Designing an antibody Fv against a YlxR domain-containing protein

The starting design is an antibody Fv that sits mainly against helices of a YlxR domain-containing protein from Micrococcales.

Target sequence: MDGGDLRAGPVRTCVGCRRRDSQHLLVRVVRSSASSSRLQVDVRHHLPGRGAWLHPEPQCLHRALSRRAFDRAFRAPVDATDVESWIAQHVPGQHQARDDRQPESGSEH

Starting design: VH: EVQLQQSGAELVKPGASVKLSCTASGFTSTSFSIHWVKQRPEKGLEWIGRISKKNGDTKYDPKFQDKATITADTSSNTAYLQLSSLTSEDTAVYYCAGSFLGVIFYWGQGTTLTVSS VL: DIQMTQSPASLSASVGETVTITCRASGNVNRYVAWYQQKQGKSPQLLVYNTNFLADGVPSRFSGSGSGTQYSLKINSLQPEDFGSYYCQHNYSVPVTFGGGTKLEIK

The predicted pose of the binder on its target:
């Protein structure tokens, strides 16, 4: 699948790079529960609560973390560790059978 | 913004050891790693190895496994490259480089090591 | 170990021209390829990562492409500040390796 018509569907702002893009190119990030500081990726866009949108790429995640963009989006200090892990495992075009696309990083062991 | 500050130039004799340092300032996360890269005059870049901020895990190019030891002090955000049994082949500029999720975004200014009798 | 074979080793071109630098990996690197620019006497700087993602602050005249074992960096409309050395690098497996470099000279 070569991406389809990116002009058709909802458009969201990436909290990392602050650019607008088609929702299909972004991931939704939510709290794990209403009172939790832990964030998770909402792959199917069905979980309740406030969401933030992010390009699932190292540079956009790095920008979001360094600028505390999730803290601003959720109006509280939040923990993005599970989002970091998810992106490390699912970064672009690599969703089949890979355990870690960056094996030489070492931090995953 | 992350900055990587490396220690100053070194002039050492063959057979000695040297320890180079690289201090990160600014944002770092558990996914951050410090790499060491060698560049000899008019030569390309050679990856030596890296150390993970999260757990101190190291990986090396086999070519450097008996030459180089990478360590870190997490309390000071400093990584070290120790080179042993120095020869003229070790004369080079040594870069540290910072990666996030396997992508190197930042480079230090380089440390020149000269091995001369 | 995966080796990156970069070509050409040197290249002369005029301002305004478009050039392409290529890297061939000795095995599939699954698009985990980055490109760096190094100007004389300076540290390398990231241009492109993961094949085609442009790093912050890099002009849009730079672009990357490729898949499998074949990767390219394209520079449209060369500018005087583009001269220097260019390196590809894979980050698919340990050891991480760099290509041999391309020295770009502007006429």
């Amino acid at each position: 699948m070569d991406g389809g018509d990116l002009r058709a569907g909802p458009v969201r702002t990436c909290v990392g790079c602050r650019r607008r893009d088609s929702q299909h190119l972004l991931v939704r990030v939510v709290r794990s529960s209403a009172s939790s500081s832990r964030l998770q990726v909402d792959v199917r866009h069905h979980l309740p609560g406030r969401g933030a949108w992010l390009h699932p790429e190292p540079q956009c995640l790095h920008r979001a973390l360094s600028r505390r963009a999730f803290d601003r989006a959720f109006r509280a200090p939040v923990d993005a560790t599970d989002v970091e892990s998810w992106i490390a495992q699912h970064v672009p075009g690599q969703h089949q059978a890979r355990d870690d696309r960056q094996p030489e990083s070492g931090s995953e062991h | 913004e992350v900055q990587l500050q490396q220690s100053g130039a070194e002039l050492v004799k063959p057979g000695a050891s040297v320890k180079l340092s690289c201090t990160a300032s600014g944002f770092t996360s558990t996914s951050f790693s410090i790499h060491w890269v060698k560049q000899r005059p008019e030569k390309g870049l050679e990856w030596i190895g890296r150390i993970s901020k999260k757990n101190g895990d190291t990986k090396y190019d086999p070519k450097f496994q008996d030459k180089a030891t990478i360590t870190a002090d997490t309390s000071s955000n400093t990584a070290y490259l120790q080179l042993s049994s120095l020869t003229s082949e070790d004369t080079a500029v040594y870069y540290c480089a910072g990666s996030f999720l396997g992508v190197i975004f930042y480079w230090g200014q380089g440390t020149t090591l000269t091995v001369s009798s | 170990d995966i080796q990156m074979t970069q070509s050409p080793a040197s290249l002369s071109a005029s301002v305004g021209e478009t050039v392409t630098i290529t890297c061939r990996a000795s095995g599939n690197v699954n698009r985990y390829v980055a490109w760096y620019q190094q100007k004389q006497g300076k540290s390398p700087q990231l241009l492109v990562y993961n094949t085609n993602f442009l790093a912050d602050g890099v002009p849009s005249r730079f672009s990357g492409s490729g898949s499998g074992t074949q990767y390219s960096l394209k520079i449209n409309s060369l500018q005087p500040e583009d001269f220097g050395s260019y390196y590809c690098q894979h980050n698919y497996s340990v050891p991480v390796t760099f290509g041999g470099g391309t020295k770009l000279e502007i006429k």

Every structure and binding effect described here is a computer prediction, not a measurement. Binder residues are marked HC (heavy chain) or LC (light chain), and unmarked residues belong to the target. Numbering is sequential along each chain and follows no antibody scheme.

The third heavy-chain loop, CDR-H3, lies across the target helix that carries Pro58. HC Phe100 packs against Pro58, Leu61, His62 and Leu65, and HC Leu101 bridges Pro58 and Ala88. HC Val103 and HC Phe105 also meet Pro58, while HC Tyr106 hydrogen-bonds to His62. Alongside, HC Phe27 rests on Leu65 and Ser66, and HC Ser31 hydrogen-bonds to Glu84. LC Tyr49, LC Leu54 and LC Asp56 share polar contacts with Glu57, Gln59 and Arg63, and LC Tyr32 leans on Arg98. Each trial makes replacements in the incumbent, the best design so far.

1. True or false: would HC p.Arg50Lys + LC p.Asn91Asp outperform the incumbent in binding the target? False, they are predicted to tie, and the starting design stays. LC Asp91 gains a salt bridge to Arg98, but the pose shifts, HC Lys50 loses the arginine's faint contact with Glu104, and LC Asp56 stops packing against Gln59. The gains and losses may cancel.

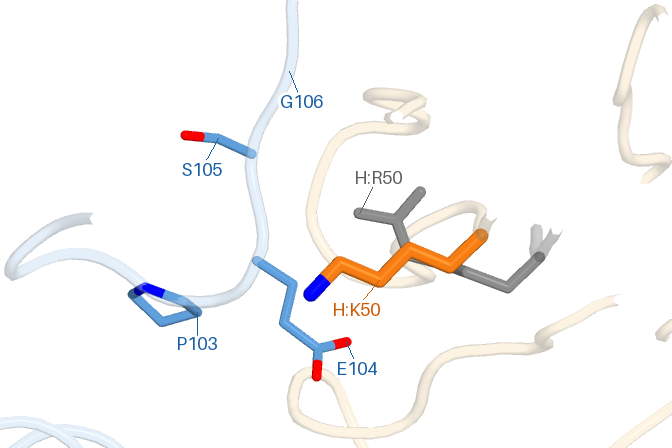
HC p.Arg50Lys is shown with the old side chain grey, the new one orange, and target Pro103, Glu104, Ser105 and Gly106 blue. In every panel, a dashed line is a polar contact in that particular model; the text counts only contacts that most of the models share.

2. Would HC p.Arg50Thr + HC p.Asp57Thr + HC p.Phe100Gly leave the Fv binding any differently? Yes, far more weakly by prediction, so the incumbent stays. No reliable pose emerges. HC Arg50 and HC Asp57 made little or no contact, so the likeliest cause is that glycine removes the ring covering Pro58, Leu61, His62 and Leu65.

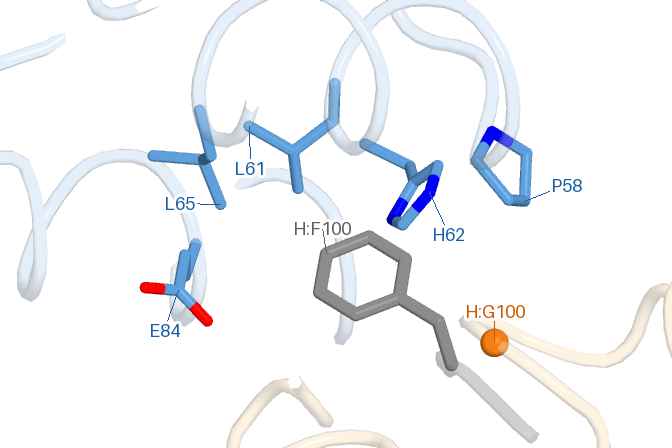
HC p.Phe100Gly is shown with target Pro58, Leu61, His62 and Leu65.

3. Would HC p.Ser29Phe + HC p.Leu101Glu + LC p.Ser93Thr bind less well than the incumbent? Yes, it is predicted to bind far less well, and is dropped. The variant cannot be placed with confidence. Both serines only grazed the target, whereas HC Leu101 lay against Pro58 and Ala88, nonpolar partners that probably suit a charged glutamate poorly.

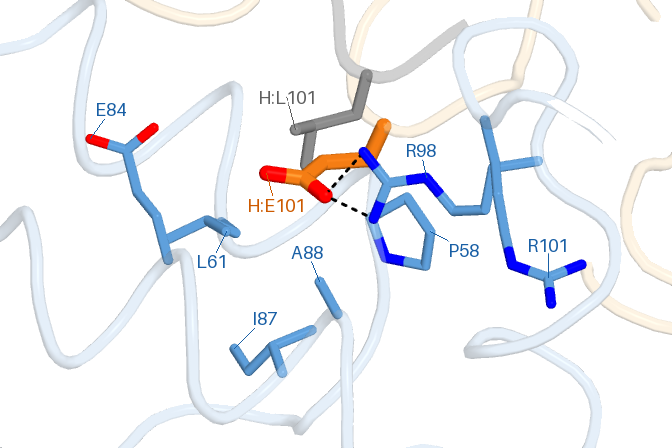
HC p.Leu101Glu is shown with target Pro58, Leu61, Ile87 and Ala88.

4. Will the target be bound less tightly after HC p.Thr30Pro + HC p.Ser31Tyr + HC p.Lys54Ser? No, tighter binding is predicted, and all three are carried forward. HC Tyr31 trades serine's hydrogen bond for broad packing against Glu84, Ala88 and Arg101. HC Pro30 only brushes Glu84, and HC Ser54 makes no lasting contact. As the pose shifts, LC Tyr32 gains a hydrogen bond to the Pro92 backbone and HC Phe100 leaves Pro58. The new ring plausibly helps, though its effect is not isolated.

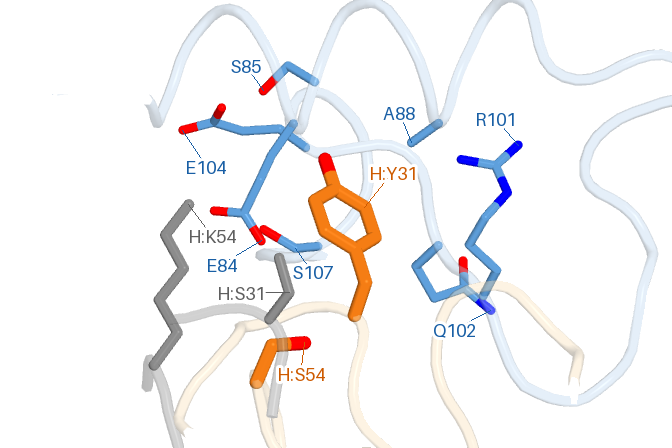
HC p.Ser31Tyr + HC p.Lys54Ser is shown with target Glu84, Ala88, Arg101 and Glu104.

5. Does HC p.Ser29Asn + HC p.Tyr31Arg + LC p.Tyr32Met favour or disfavour binding? It is predicted to disfavour binding, and is discarded. HC Arg31 forms a salt bridge with Glu84 but gives up Ala88 and Arg101. HC Asn29 loses serine's hydrogen bond to Glu84, and LC Met32 packs against Pro92 and Gly93 without tyrosine's bonds to their backbone. The new charge pair apparently cannot offset the other changes.

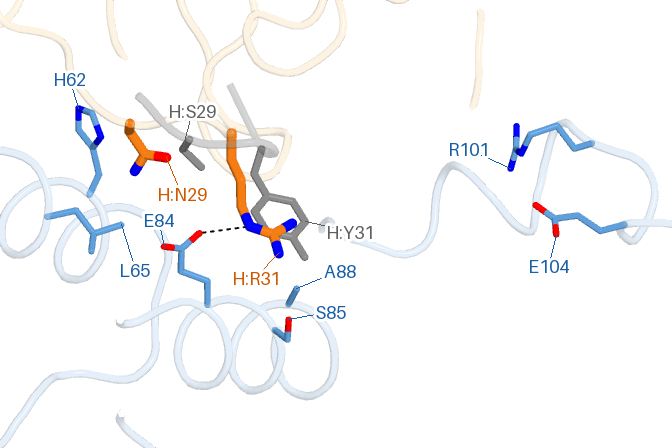
HC p.Tyr31Arg + HC p.Ser29Asn is shown with target His62, Leu65, Glu84 and Ala88.

6. True or false: would HC p.Pro30Leu + HC p.Ser99Arg + LC p.Asn50Ala outperform the incumbent? False, it is predicted to fall far short, and is dropped. It has no trustworthy pose, and the old residues had only marginal contacts, which do not explain the loss. A bulky arginine next to HC Phe100 might distort CDR-H3.

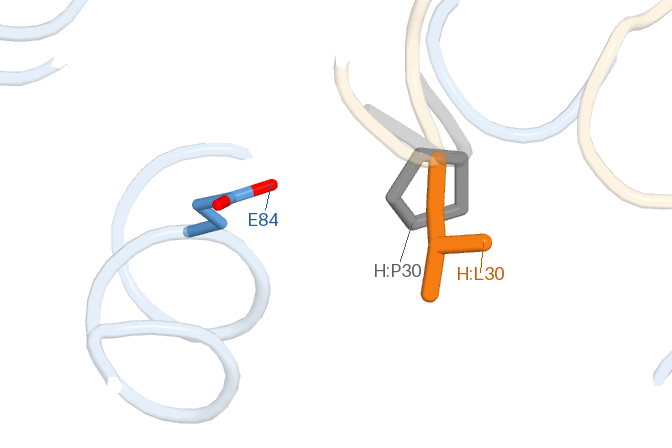
HC p.Pro30Leu is shown with target Glu84.

7. Would HC p.Ser33Arg + LC p.Tyr32Gln + LC p.Ser93Gln leave the Fv binding any differently? Yes, it is expected to bind more strongly, and becomes the incumbent. The contacts do not show why. LC Gln32 gives up tyrosine's packing and its hydrogen bonds to the target backbone, merely skimming Gly93 and Gln94, while HC Arg33 and LC Gln93 make no stable contact. The accompanying shift in pose may matter.

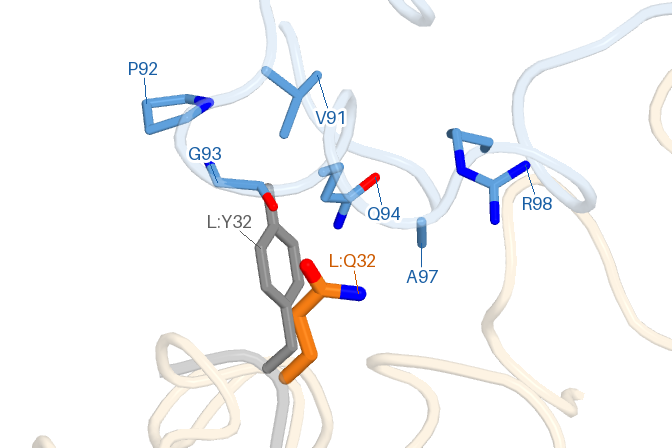
LC p.Tyr32Gln is shown with target Pro92, Gly93, Gln94 and Arg98.

8. Would HC p.Pro30Thr + HC p.Ser54Lys + LC p.Gln32Lys bind less well than the incumbent? Yes, predicted binding is weaker, and nothing is kept. LC Lys32 reaches Ser105 and HC Arg33 gains a salt bridge to Glu104, but LC Tyr49 loses its hydrogen bond to the Gln59 backbone. The heavy-chain replacements undo part of trial 4, so HC Pro30 or HC Ser54 may be useful despite scant contact, although LC Lys32 could equally be responsible.

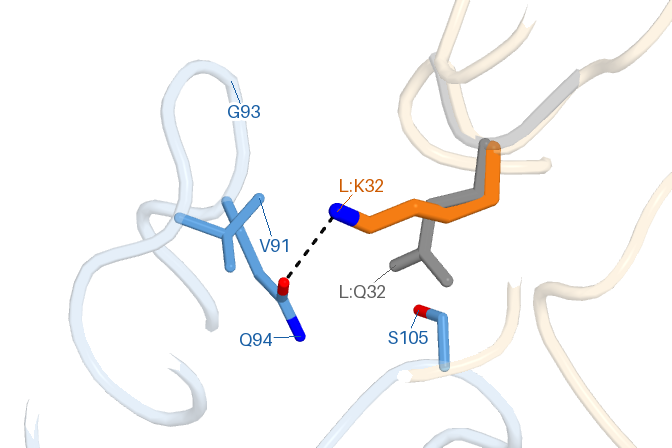
LC p.Gln32Lys is shown with target Gly93, Gln94 and Ser105, the old binder overlaid on the new pose.

9. Will the target be bound less tightly after HC p.Arg33Gln + HC p.Lys53Ile + LC p.Thr51Ala? No, about as tightly by prediction, so the incumbent stays. HC Gln33 gains hydrogen bonds to the backbone of His95 and Gln96, while the other two positions remain disengaged. LC Tyr49 loses its bond to the Gln59 backbone and LC Phe53 leaves Glu57, perhaps an even trade.

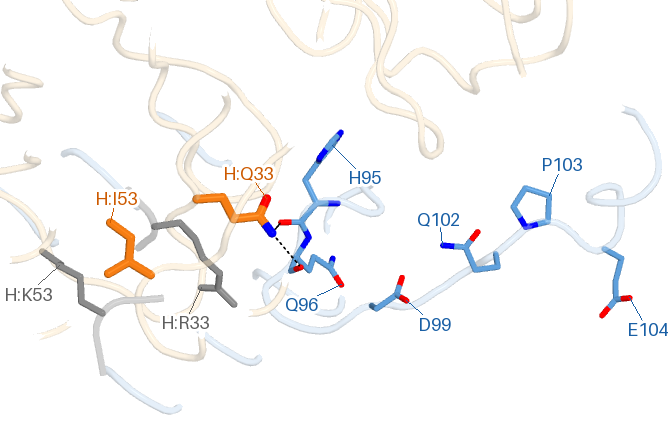
HC p.Arg33Gln + HC p.Lys53Ile is shown with target His95, Gln96 and Asp99.

10. Does HC p.Lys53Pro + LC p.Val96Leu favour or disfavour binding? It is computed to favour binding, and both replacements are kept. Neither position holds the target before or after, and the shifted pose sheds the same light-chain contacts as in trial 9, so the benefit is presumably indirect. Proline may stiffen CDR-H2, or leucine may adjust how the two chains pack.

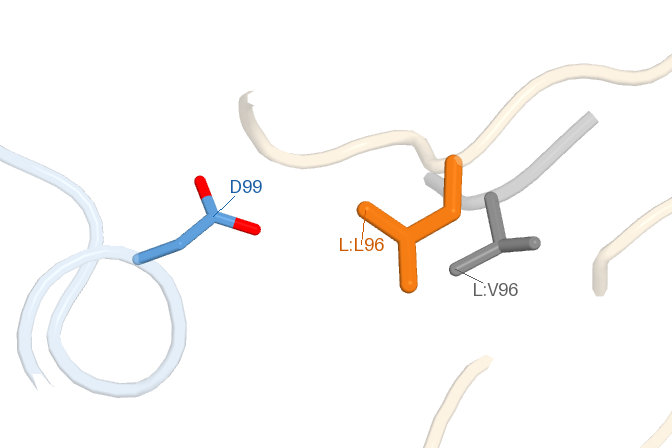
LC p.Val96Leu is shown with target Asp99.

11. True or false: would HC p.Phe105Trp + LC p.Leu54Ala outperform the incumbent? False, its predicted binding is far weaker, and it is discarded. HC Trp105 keeps Pro58 and Gln59 and adds His62, but HC Val103 leaves Pro58. The backbones at LC positions 54 and 56 lose their hydrogen bonds to Gln59, and LC Tyr49 loses its bond to Glu57. The larger ring may push this polar network out of register, or the lost leucine may have supported it.

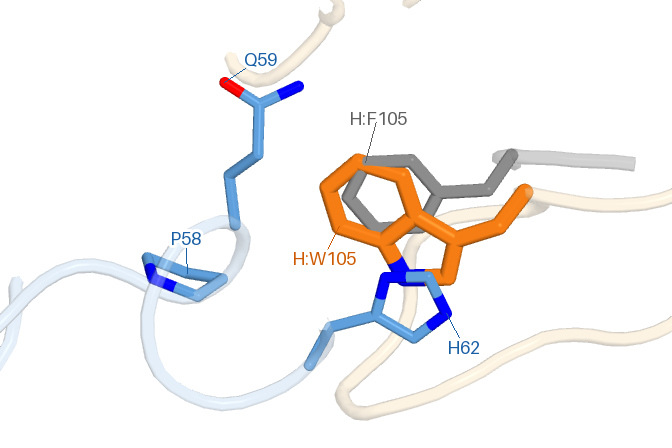
HC p.Phe105Trp is shown with target Pro58, Gln59 and His62.

12. Would HC p.Phe100Ile + LC p.Tyr49Thr + LC p.Leu54Met leave the Fv binding any differently? Yes, more weakly as modelled, so the incumbent stays. HC Ile100 hardly reaches the helix where phenylalanine covered Leu61, His62 and Leu65. The short LC Thr49 loses tyrosine's hydrogen bonds to Glu57 and Gln59, and the backbone bond at LC position 54 moves from Gln59 to Arg63. Losing the reach of either ring could account for the decline.

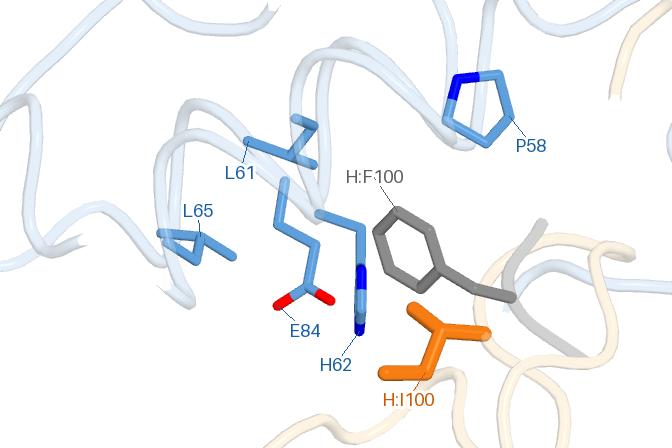
HC p.Phe100Ile is shown with target Pro58, Leu61, His62 and Leu65.

13. Would HC p.Ser29Gly + HC p.Leu101Val + LC p.Tyr92Asn bind less well than the incumbent? Yes, far less well by prediction, and it is dropped. No dependable pose is available. Glycine lacks the hydroxyl of HC Ser29, which hydrogen-bonded to Glu84, and valine may be too short to span Pro58 and Ala88. LC Tyr92 had no consistent contact to lose.

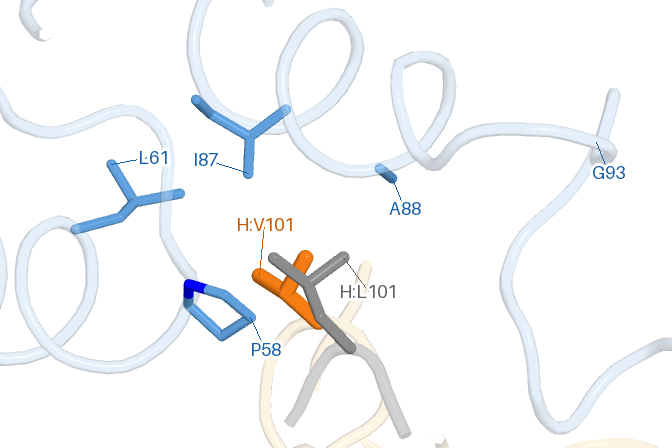
HC p.Leu101Val is shown with target Pro58, Leu61, Ile87 and Ala88.

14. Will the target be bound less tightly after HC p.Tyr31Lys + HC p.Arg33Asp + LC p.Asn91Gln? Yes, much looser binding is predicted, and nothing is kept. In the incumbent, HC Tyr31 lies against Glu84, Ser85 and Ala88, and HC Arg33 now forms a salt bridge with Asp100. Both replacements let go of the target, and the new aspartate may be repelled by Asp100. LC position 91 makes only a glancing contact either way.

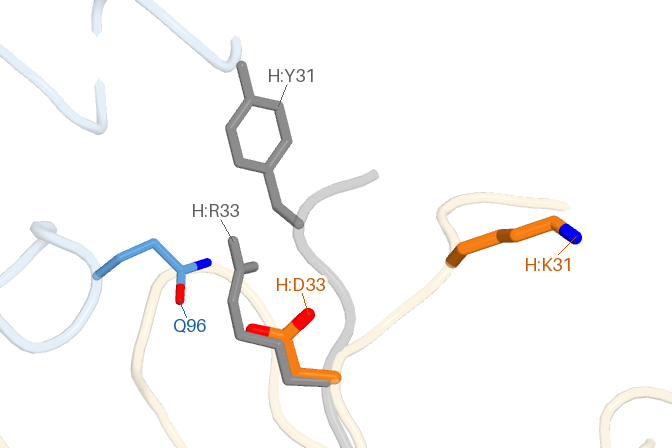
HC p.Tyr31Lys + HC p.Arg33Asp is shown with target Gln96, the old binder overlaid on the new pose.

15. Does HC p.Phe27Val + HC p.Phe100Tyr favour or disfavour binding? It is predicted to disfavour binding strongly, and is discarded. The variant's placement is uncertain. The two phenylalanines shared His62 and Leu65, so valine may leave a gap there, while tyrosine may force a hydroxyl into a largely nonpolar patch. Their effects cannot be separated.

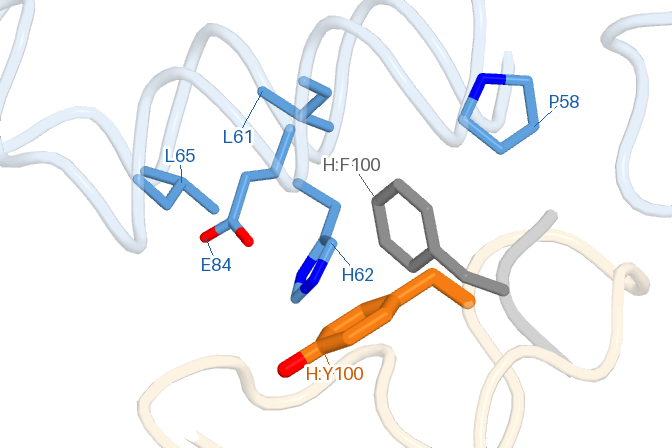
HC p.Phe100Tyr is shown with target Leu61, His62 and Leu65.

16. True or false: would LC p.Asn30Gly + LC p.Gln32Tyr + LC p.Gln93Ser outperform the incumbent? False, it is expected to underperform, and is dropped. LC Tyr32 regains hydrogen bonds to the backbone of Pro92 and Gly93, while the other two positions stay uninvolved. These contacts do not explain the decline, but it agrees with trial 7, whose light-chain replacements are reversed here.

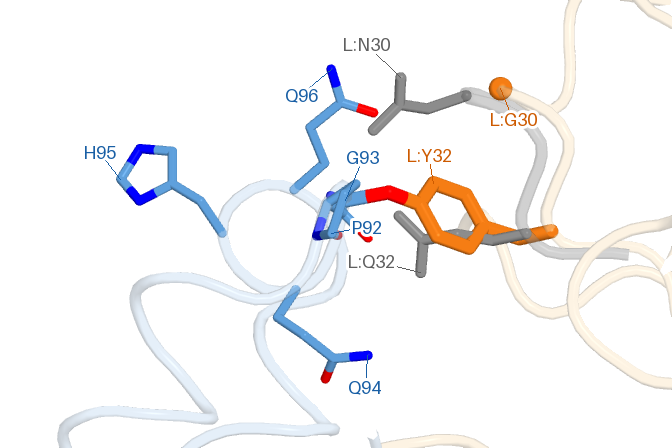
LC p.Gln32Tyr + LC p.Asn30Gly is shown with target Pro92, Gly93 and His95.

17. Would HC p.Leu101Ile + LC p.Asn30Tyr leave the Fv binding any differently? Yes, more weakly by prediction, so the incumbent stays. HC Ile101 still meets Pro58 and Ala88, and LC Tyr30 adds packing against His95, leaving no obvious cause. Isoleucine branches nearer the backbone and may fit less comfortably, or the tyrosine may draw the Fv into a poorer pose.

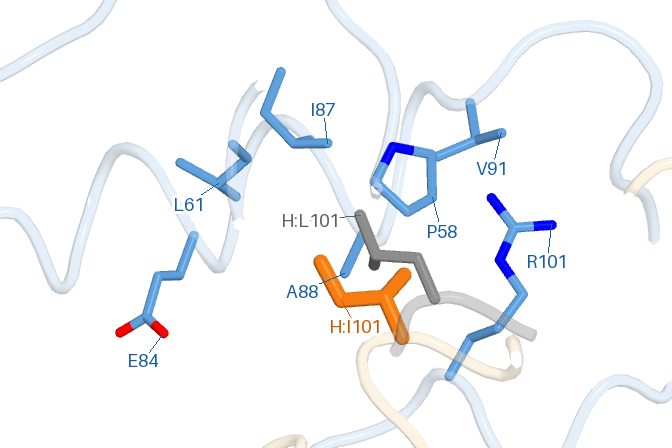
HC p.Leu101Ile is shown with target Pro58, Leu61, Ile87 and Ala88.

18. Would HC p.Arg33Phe + HC p.Phe100Arg + LC p.Ala55Pro bind less well than the incumbent? Yes, computed binding is far weaker, and it is discarded. HC Arg100 pairs with Glu84 but abandons Leu61 and His62, and HC Phe33 exchanges the Asp100 salt bridge for packing against Gln96. Both neighbours of LC Pro55 lose their backbone hydrogen bonds to Gln59, perhaps because proline reshapes that loop.

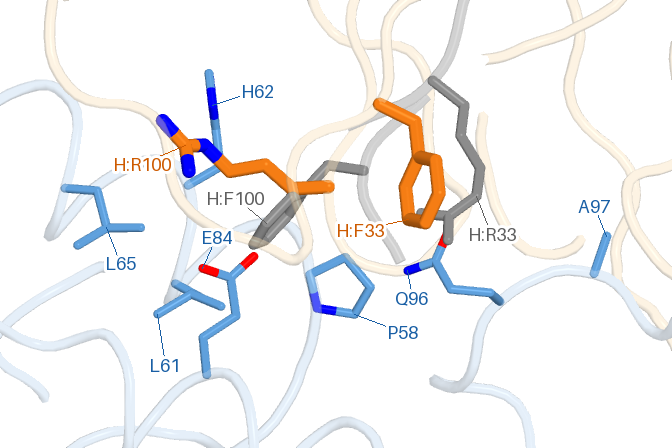
HC p.Phe100Arg + HC p.Arg33Phe is shown with target Leu61, His62, Leu65, Glu84 and Gln96.

The best design overall comes from trial 10. It carries HC p.Thr30Pro + HC p.Ser31Tyr + HC p.Ser33Arg + HC p.Lys53Pro + HC p.Lys54Ser + LC p.Tyr32Gln + LC p.Ser93Gln + LC p.Val96Leu. It is predicted to bind far better than the start, and its interface is modelled with moderate confidence.

Final design: VH: EVQLQQSGAELVKPGASVKLSCTASGFTSPYFRIHWVKQRPEKGLEWIGRISPSNGDTKYDPKFQDKATITADTSSNTAYLQLSSLTSEDTAVYYCAGSFLGVIFYWGQGTTLTVSS VL: DIQMTQSPASLSASVGETVTITCRASGNVNRQVAWYQQKQGKSPQLLVYNTNFLADGVPSRFSGSGSGTQYSLKINSLQPEDFGSYYCQHNYQVPLTFGGGTKLEIK

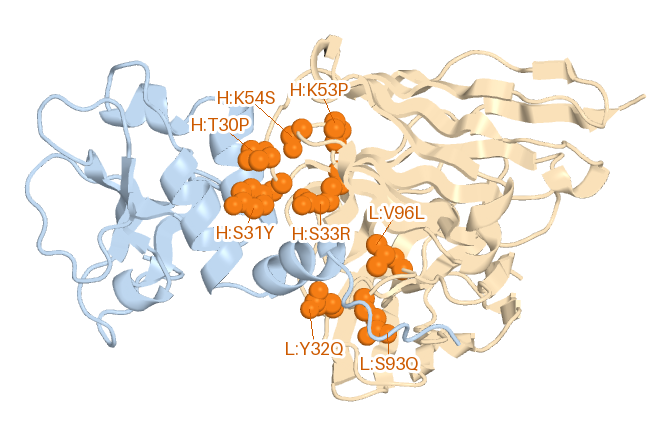
The whole final complex is shown with the target pale blue, the binder pale orange, and side chains that differ from the start as orange spheres.

What does this target want from a binder? Replacements always came in groups, so single-position preferences are inferences. The predictions favour hydrophobic cover of Pro58, Leu61, His62 and Leu65, with phenylalanine at HC positions 27, 100 and 105 and leucine at HC position 101, supported by HC Val103 and HC Tyr106. Beside this patch, they favour preserving the polar contacts of LC Tyr49, LC Leu54 and LC Asp56 with Glu57, Gln59 and Arg63.

Along the helix from Glu84 to Ala88, they favour the small hydrogen-bonding HC Ser29 and the aromatic HC Tyr31. HC Arg33 and HC Arg50 supply positive charge to Asp100, although earlier variants with HC Gln33 or HC Lys50 tied. The favoured combinations also include HC Pro30, HC Pro53, LC Gln32 and LC Leu96, which make little or no contact.

The predictions disfavour resizing or charging the central hydrophobic residues, a basic side chain at HC position 31, and an acidic one at HC position 33. An extra salt bridge or hydrogen bond is no guarantee of better predicted binding.